Mutations in a minibinder against a Campylobacterales 4Fe-4S ferredoxin-type protein

The target was a 4Fe-4S ferredoxin-type domain-containing protein from Campylobacterales.

Target sequence: MGKTGRSGFLGVLSQIFKEESTVIRPPYAVTDATFEECKTCAAACVDVCEEKIIRTDSMGVPFLDFSANGCSGCEKCMEACSPNVLNDPQWFVQAKAHISTMSCMSHHDTICFSCKEPCMENAIVFEGMFRPIIIPDKCTGCGYCIAVCPSAAIAMSA

Starting binder sequence: NIYFSIFNKKFEKLKEKYEEIVKKNPNRNKREKQKLYKKASIDFQKFTFKEYALFKELKSKGIISKEEFEEFAYLNYQKNKELFKVLKQ

Predicted structure:
């Protein structure tokens, strides 16, 4: 049940069950991870995540949901991963955040600074007084800016 | 004007909340700071939206001028910075 077109932007935020959705996998995945072991795993990573951002799809494969929180980098999901799919502490979230100017309230006659301060890497700067932009080279993919955005204008892409 | 006075009083209550949290938790690690900044951003955003809606209505009714509305916008920005100076101690 893939829904496309102009209304499909929110479908990538993982509240859906669609098989063609772009998903963001947990950090610490080993090089070339296929996640096949997850299909028969009890998904301890979900339970140990302090920020409660790990969910599983219909096949039992974990993905990140940034709607309420971001990734703190605590490594507990890696420590709990018995199949060792998450076993490389050098790799953080393999994604970058992007701001939709169509959805961002600060691009449209309102005042909003919500995303700036949760960004510990200072990847968000305001051009002029009102236009937040994300500097990709500074973005770690932690997702805290997504969690605080009042209009869901910020999405992750790999 | 009384609307700016009320705005400042509401902000001071929000600021005091976070001053207490920082005072009670002086040695915050990166994760603790991240959680606090997230919470403060949400709280300040809620404060901002309520005050913006009020000041926009006051402007539309002619109770405050266009210039006073612009002063509110700048003051709101300054209060955001002021709050986060507290959190970054």
């Amino acid at each position: 049940m893939g829904k496309t077109g102009r209304s499909g932007f929110l479908g990538v935020l993982s509240q859906i069950f669609k098989e063609e959705s772009t998903v963001i996998r947990p950090p610490y995945a080993v090089t070339d991870a296929t996640f096949e072991e997850c299909k028969t795993c009890a998904a301890a990573c979900v339970d140990v995540c302090e920020e409660k951002i790990i969910r599983t799809d219909s096949m039992g494969v974990p993905f990140l949901d940034f709607s309420a929180n971001g990734c703190s980098g605590c490594e507990k999901c890696m420590e709990a991963c018995s199949p060792n799919v998450l076993n490389d502490p050098q790799w953080f979230v393999q994604a970058k955040a992007h701001i939709s100017t169509m959805s961002c309230m600060s691009h449209h006659d309102t005042i909003c600074f919500s995303c700036k301060e949760p960004c510990m890497e200072n990847a968000i700067v305001f051009e002029g007084m009102f236009r937040p932009i994300i500097i990709p080279d500074k973005c770690t993919g932690c997702g805290y800016c997504i969690a605080v955005c009042p209009s869901a204008a910020i999405a992750m892409s790999a | 004007n009384i609307y700016f006075s009320i705005f400042n009083k509401k902000f001071e209550k929000l600021k005091e909340k976070y001053e207490e949290i920082v005072k009670k938790n002086p040695n915050r690690n990166k994760r603790e700071k991240q959680k606090l900044y997230k919470k403060a951003s949400i709280d300040f955003q809620k404060f901002t939206f309520k005050e913006y809606a009020l000041f926009k209505e006051l402007k539309s009714k002619g109770i405050i001028s266009k210039e006073e509305f612009e002063e509110f916008a700048y003051l709101n920005y300054q209060k955001n910075k002021e709050l986060f100076k507290v959190l970054k101690q």

All structures and binding changes described here were predicted by computation, and none was measured.

In step 1, the variant with F to V at position 84 was predicted to bind far worse than the starting design. F84, on binder helix 3, had rested against target E117. The variant could not be placed reliably, but valine was probably too short to keep that contact.

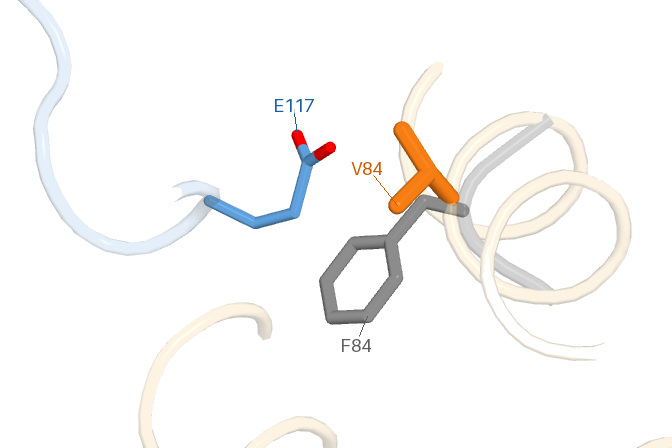
F to V at position 84, overlaid on the earlier pose, with the old side chain gray, the new one orange and target E117 blue. Each close-up shows one of several predicted models, with close polar atoms joined by dashes; the text follows the consensus of the predictions, so the two can differ.

In step 2, N to M at position 80 appeared highly unfavorable to predicted binding. N80, also on binder helix 3, had lain against target F113. Methionine often suits an aromatic neighbor, so that contact did not explain the loss, and no dependable complex emerged.

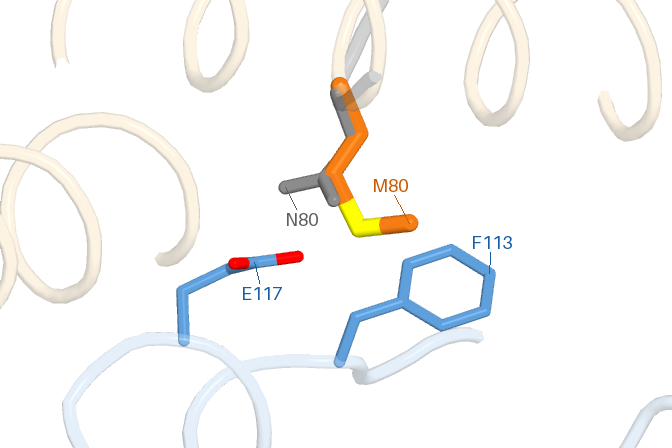
N to M at position 80, overlaid on the earlier pose, with target F113 and E117.

Step 3, Y to F at position 52, weakened the modelled interaction. Y52, on binder helix 2, had touched target T110 and I111 and hydrogen-bonded to the D109 backbone. The new binding geometry was uncertain, but removing the hydroxyl presumably cost that bond.

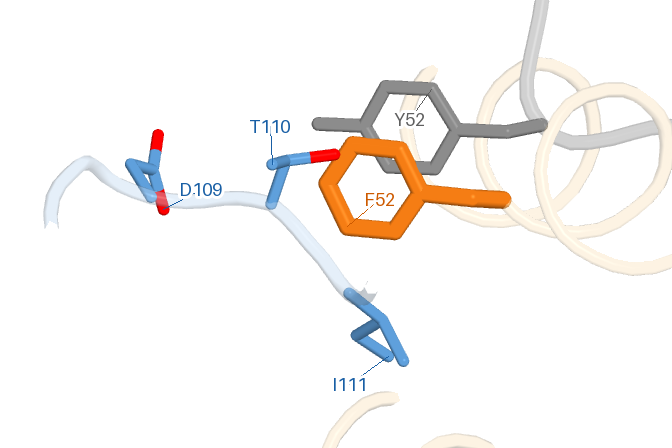
Y to F at position 52, with target D109, T110 and I111.

The step 4 variant, combining F to E at position 49 with A to R at position 73, was predicted to bind far worse. Binder F49, on helix 2, had met target M105 and P150, while binder A73, on helix 3, had only grazed target I111. Both mutations put charge beside nonpolar groups, and without a reliable structure neither could be singled out.

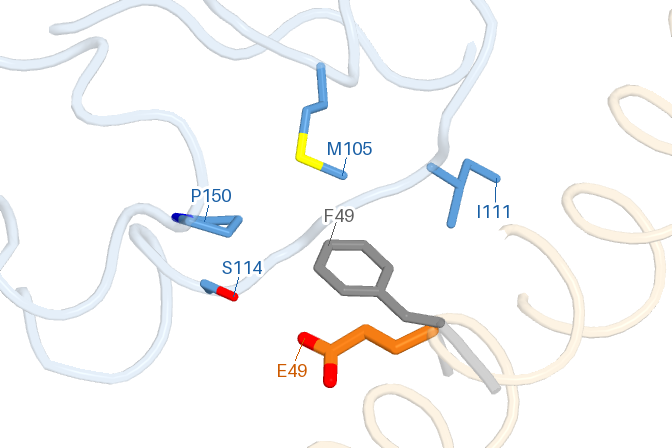
F to E at position 49, with target M105, I111, S114 and P150.

In step 5, K to N at position 35 together with F to Y at position 84 seemed very unfavorable to computed binding. Binder K35, on helix 2, had brushed target E51, and binder F84 had leaned on target E117. An added hydroxyl may have fitted poorly, but the variant's placement was unresolved and either mutation could have been responsible.

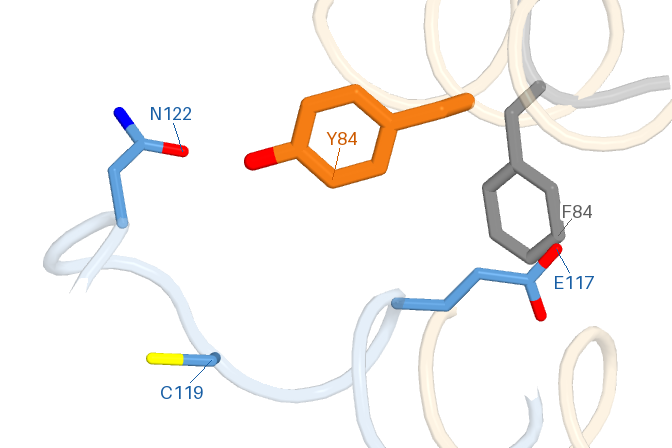
F to Y at position 84, with target E117, C119 and N122.

The effect of step 6, K to N at position 38, was to strengthen the predicted interaction. K38, on binder helix 2, had hydrogen-bonded to target N69 and the A68 backbone and touched V148. Asparagine gave up those bonds and sat against target P118 and V148, while binder K88 lost its salt bridge to target E117. The contacts did not readily explain the gain, although a compact, neutral side chain may have fitted more easily. This variant replaced the start as the working design.

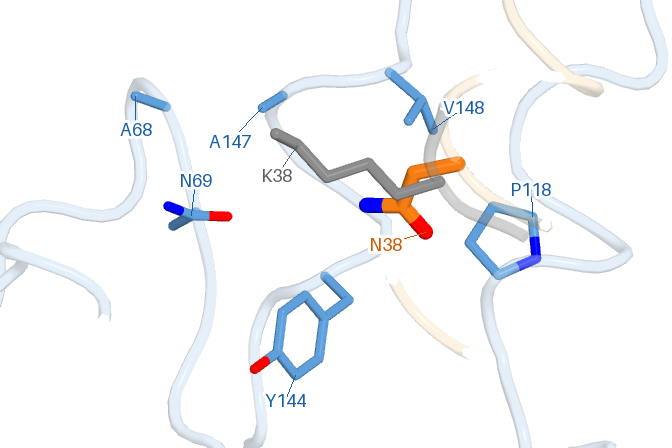
K to N at position 38, with target A68, N69, P118 and V148.

In step 7, the variant with Q to V at position 34 was expected to bind far worse than the working design. Q34, on binder helix 2, had hydrogen-bonded to the backbone of target P118 while lying against M120 and Y144. No trustworthy pose was obtained, but valine's inability to form that bond was a likely cause.

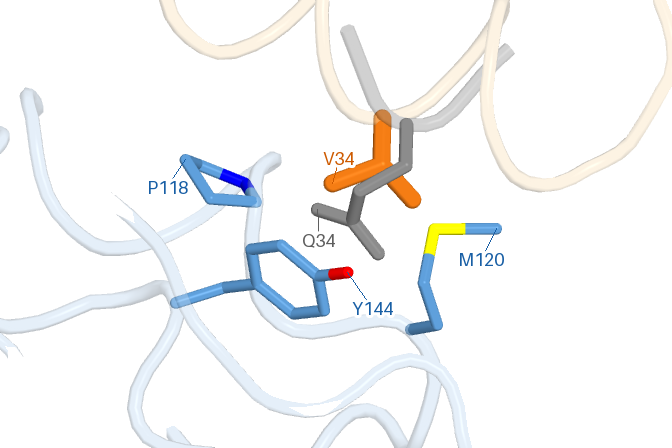
Q to V at position 34, with target P118, M120 and Y144.

In step 8, N to E at position 80 appeared strongly unfavorable to modelled binding. The mutation replaced the neutral amide beside target F113 with an acid. Repulsion from nearby target E117 was plausible, though the complex was too uncertain to show it.

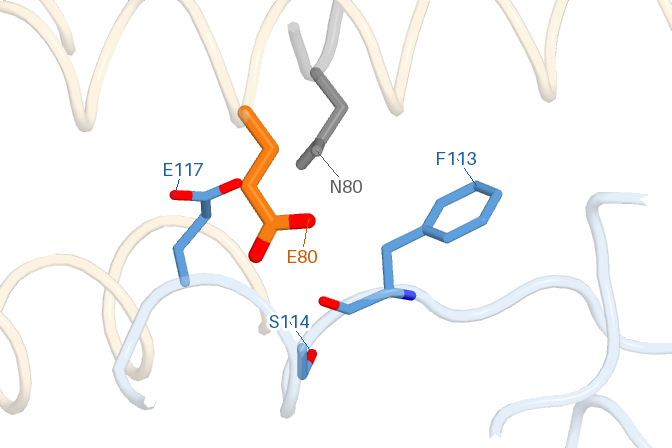
N to E at position 80, with target F113, S114 and E117.

Step 9, F to E at position 49 alone, greatly weakened the predicted interaction and left the binder without a well-defined position. This mutation was therefore damaging even without the arginine of step 4, probably because target M105 and P150 needed a nonpolar partner.

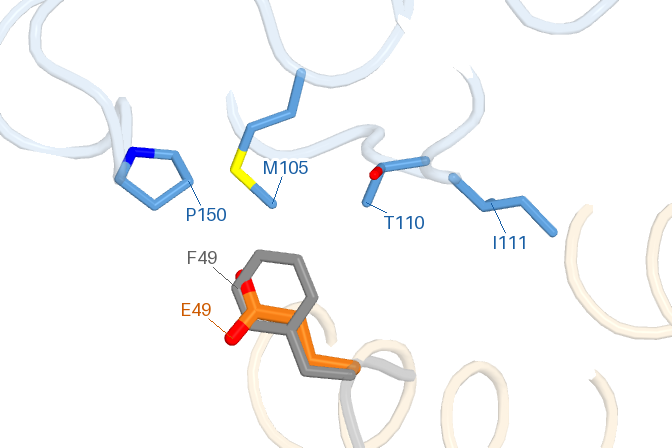
F to E at position 49, with target M105, T110, I111 and P150.

The step 10 variant, Y to E at position 52, was predicted to bind far better. Glutamate kept the contacts with target T110 and I111 but hydrogen-bonded to the backbone of I111 instead of D109. Binder K56 took up a bond to the target D109 backbone, binder K33 reached target M120, and binder N38 lost touch with target P118. Fuller bonding to the backbone of the target loop may have produced the gain. The mutation was carried forward.

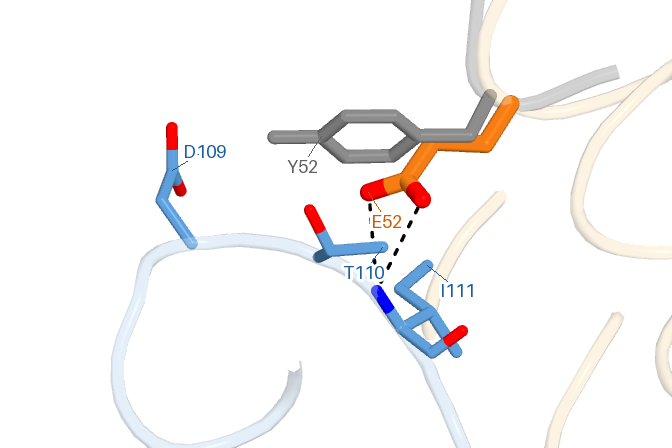
Y to E at position 52, with target D109, T110 and I111.

In step 11, E to T at position 52 seemed unfavorable to predicted binding. Threonine only skimmed target I111, apparently too short to keep the backbone bond or the T110 contact. New contacts from binder F72 and A73 to target I111 did not compensate, and glutamate was retained.

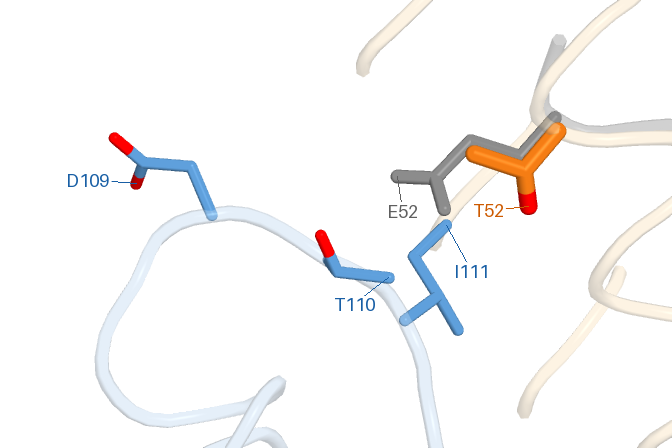
E to T at position 52, with target D109, T110 and I111.

Step 12, pairing K to R at position 33 with N to H at position 80, strengthened the computed interaction. R33, on binder helix 2, lay against target M120 as lysine had. Binder H80 kept the contact with target F113 and added one with E117. A polar ring might suit those aromatic and acidic neighbors, but neither mutation was tested alone. Both entered the working design.

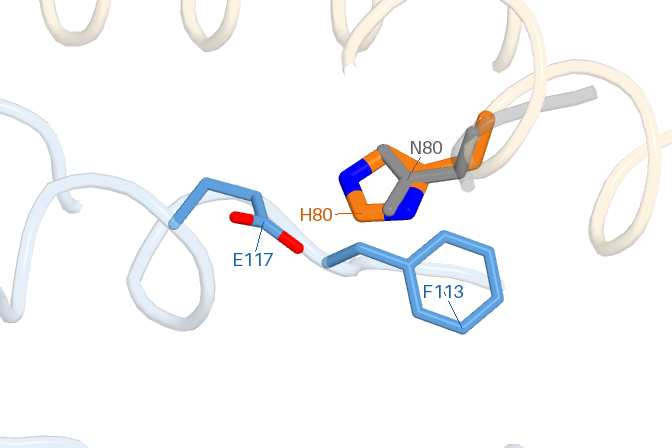
N to H at position 80, with target F113 and E117.

In step 13, the variant with N to F at position 38 was predicted to bind worse. Where asparagine had touched only target V148, the ring also reached N69, P118, Y144 and A147. Binder K30 gained contacts with target M120 and E121, but binder R31 traded its salt bridge with target E51 for contact with S72, and binder I42 lost target V148. The added bulk may have unsettled the neighboring interactions.

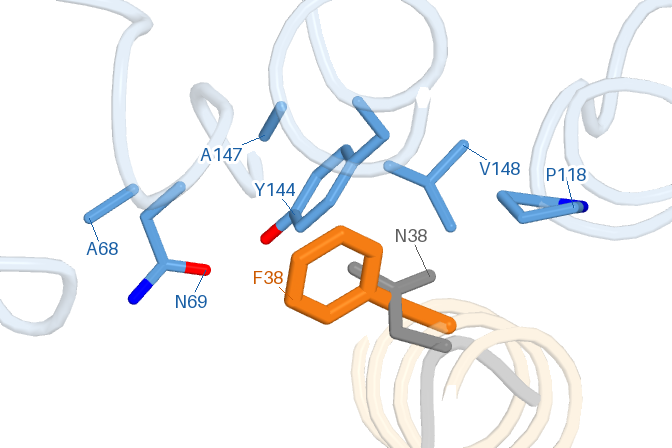
N to F at position 38, with target N69, P118, Y144, A147 and V148.

In step 14, Y to R at position 37 appeared inconsequential for modelled binding. Y37, on binder helix 2, had rested on target E117 and M120. Arginine kept the M120 contact and engaged E117 through a salt bridge and a backbone hydrogen bond. These may only have offset the lost aromatic packing, and the mutation was not kept.

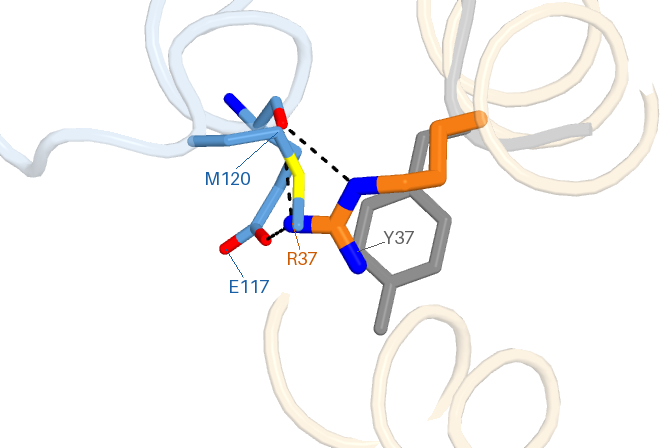
Y to R at position 37, with target E117 and M120.

The effect of step 15, N to I at position 38, was to weaken the predicted interaction. Isoleucine touched target Y144 as well as V148, and binder K88 regained its salt bridge with target E117, but binder Y37 lost target M120. As with phenylalanine, more nonpolar contact here seemed to come at a neighbor's expense.

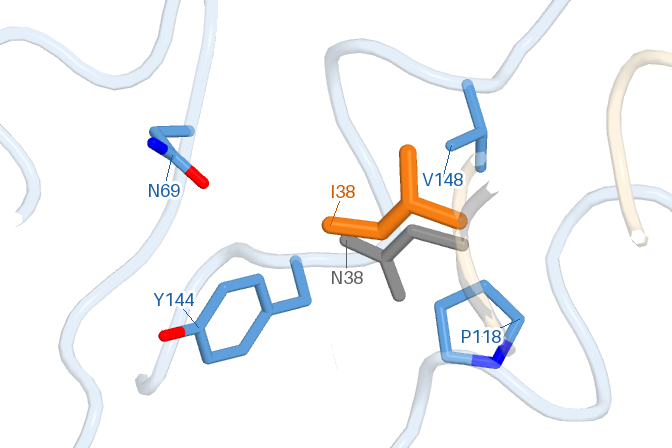
N to I at position 38, with target N69, P118, Y144 and V148.

The step 16 variant, E to R at position 52, was expected to bind worse. Arginine still bonded to the target I111 backbone but no longer touched T110. Among other shifts, binder Q45 lost its hydrogen bonds to the backbone of target I111 and F113, while binder N38 gained one to the backbone of target Y144. The longer, positive side chain may have disturbed the fit along the loop.

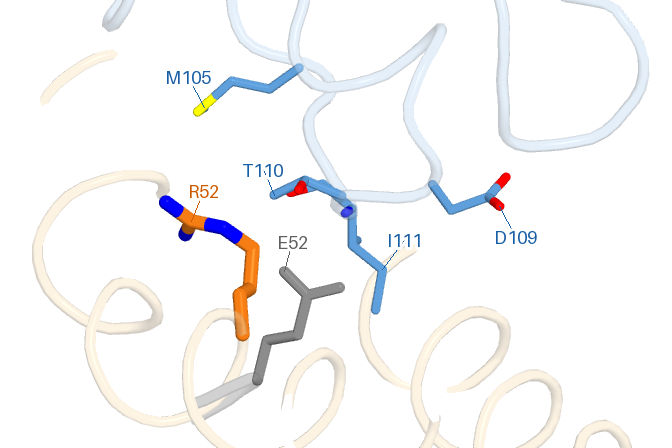
E to R at position 52, with target M105, D109, T110 and I111.

In step 17, Q to F at position 34 seemed highly unfavorable to predicted binding. The ring preserved the contacts with target M120 and Y144 but lost the bond to the P118 backbone. New links from binder Q45 to target S114 and binder K88 to target E117 did not make up for it. Together with the valine result, this suggested that glutamine's hydrogen bond was important.

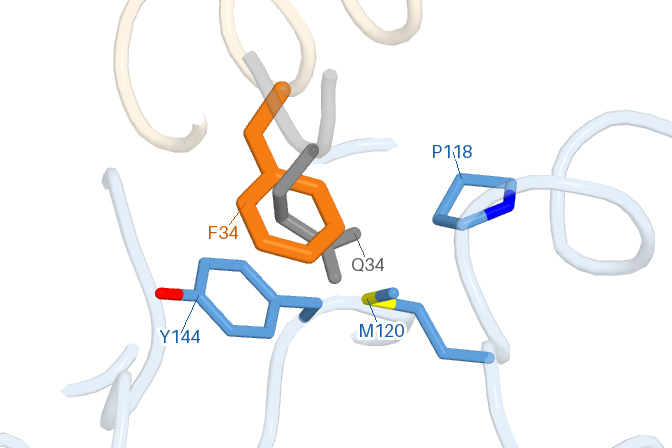
Q to F at position 34, with target P118, M120 and Y144.

The best design overall was the working design from step 12, which had a confidently modelled interface and was predicted to bind far better than the start. It carried K to R at position 33, K to N at position 38, Y to E at position 52 and N to H at position 80.

Final binder sequence: NIYFSIFNKKFEKLKEKYEEIVKKNPNRNKRERQKLYNKASIDFQKFTFKEEALFKELKSKGIISKEEFEEFAYLNYQKHKELFKVLKQ

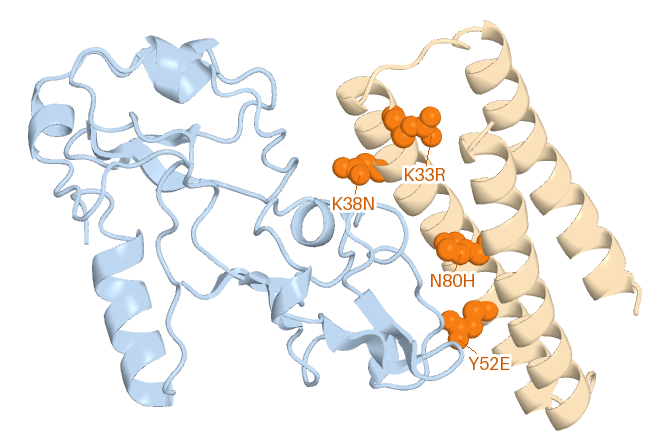
The final complex, with the target pale blue, the binder pale orange and the side chains that differ from the start as orange spheres.

Overall, the predictions favored a binder whose helix 2 combined hydrogen bonds to the backbone of the target's loops with nonpolar packing. They preferred glutamine at position 34 for the target P118 backbone, glutamate at 52 for the I111 backbone, phenylalanine at 49 against M105 and P150, and a small, polar asparagine at 38 beside V148. Position 37 accepted tyrosine or arginine. Binder R31, paired with target E50 and E51, and binder Q45, bonded to the target I111 and F113 backbone, also formed part of the interface but were never varied. On helix 3, the predictions favored phenylalanine at 84 against target E117 and a compact polar residue at 80 against target F113, with histidine assessed only alongside arginine at 33.

The predictions disfavored nonpolar replacements at binder positions 34 and 38, an acid at 49 or 80, methionine at 80, valine at 84, and phenylalanine, threonine or arginine at 52. Additional contacts alone did not reliably improve predicted binding.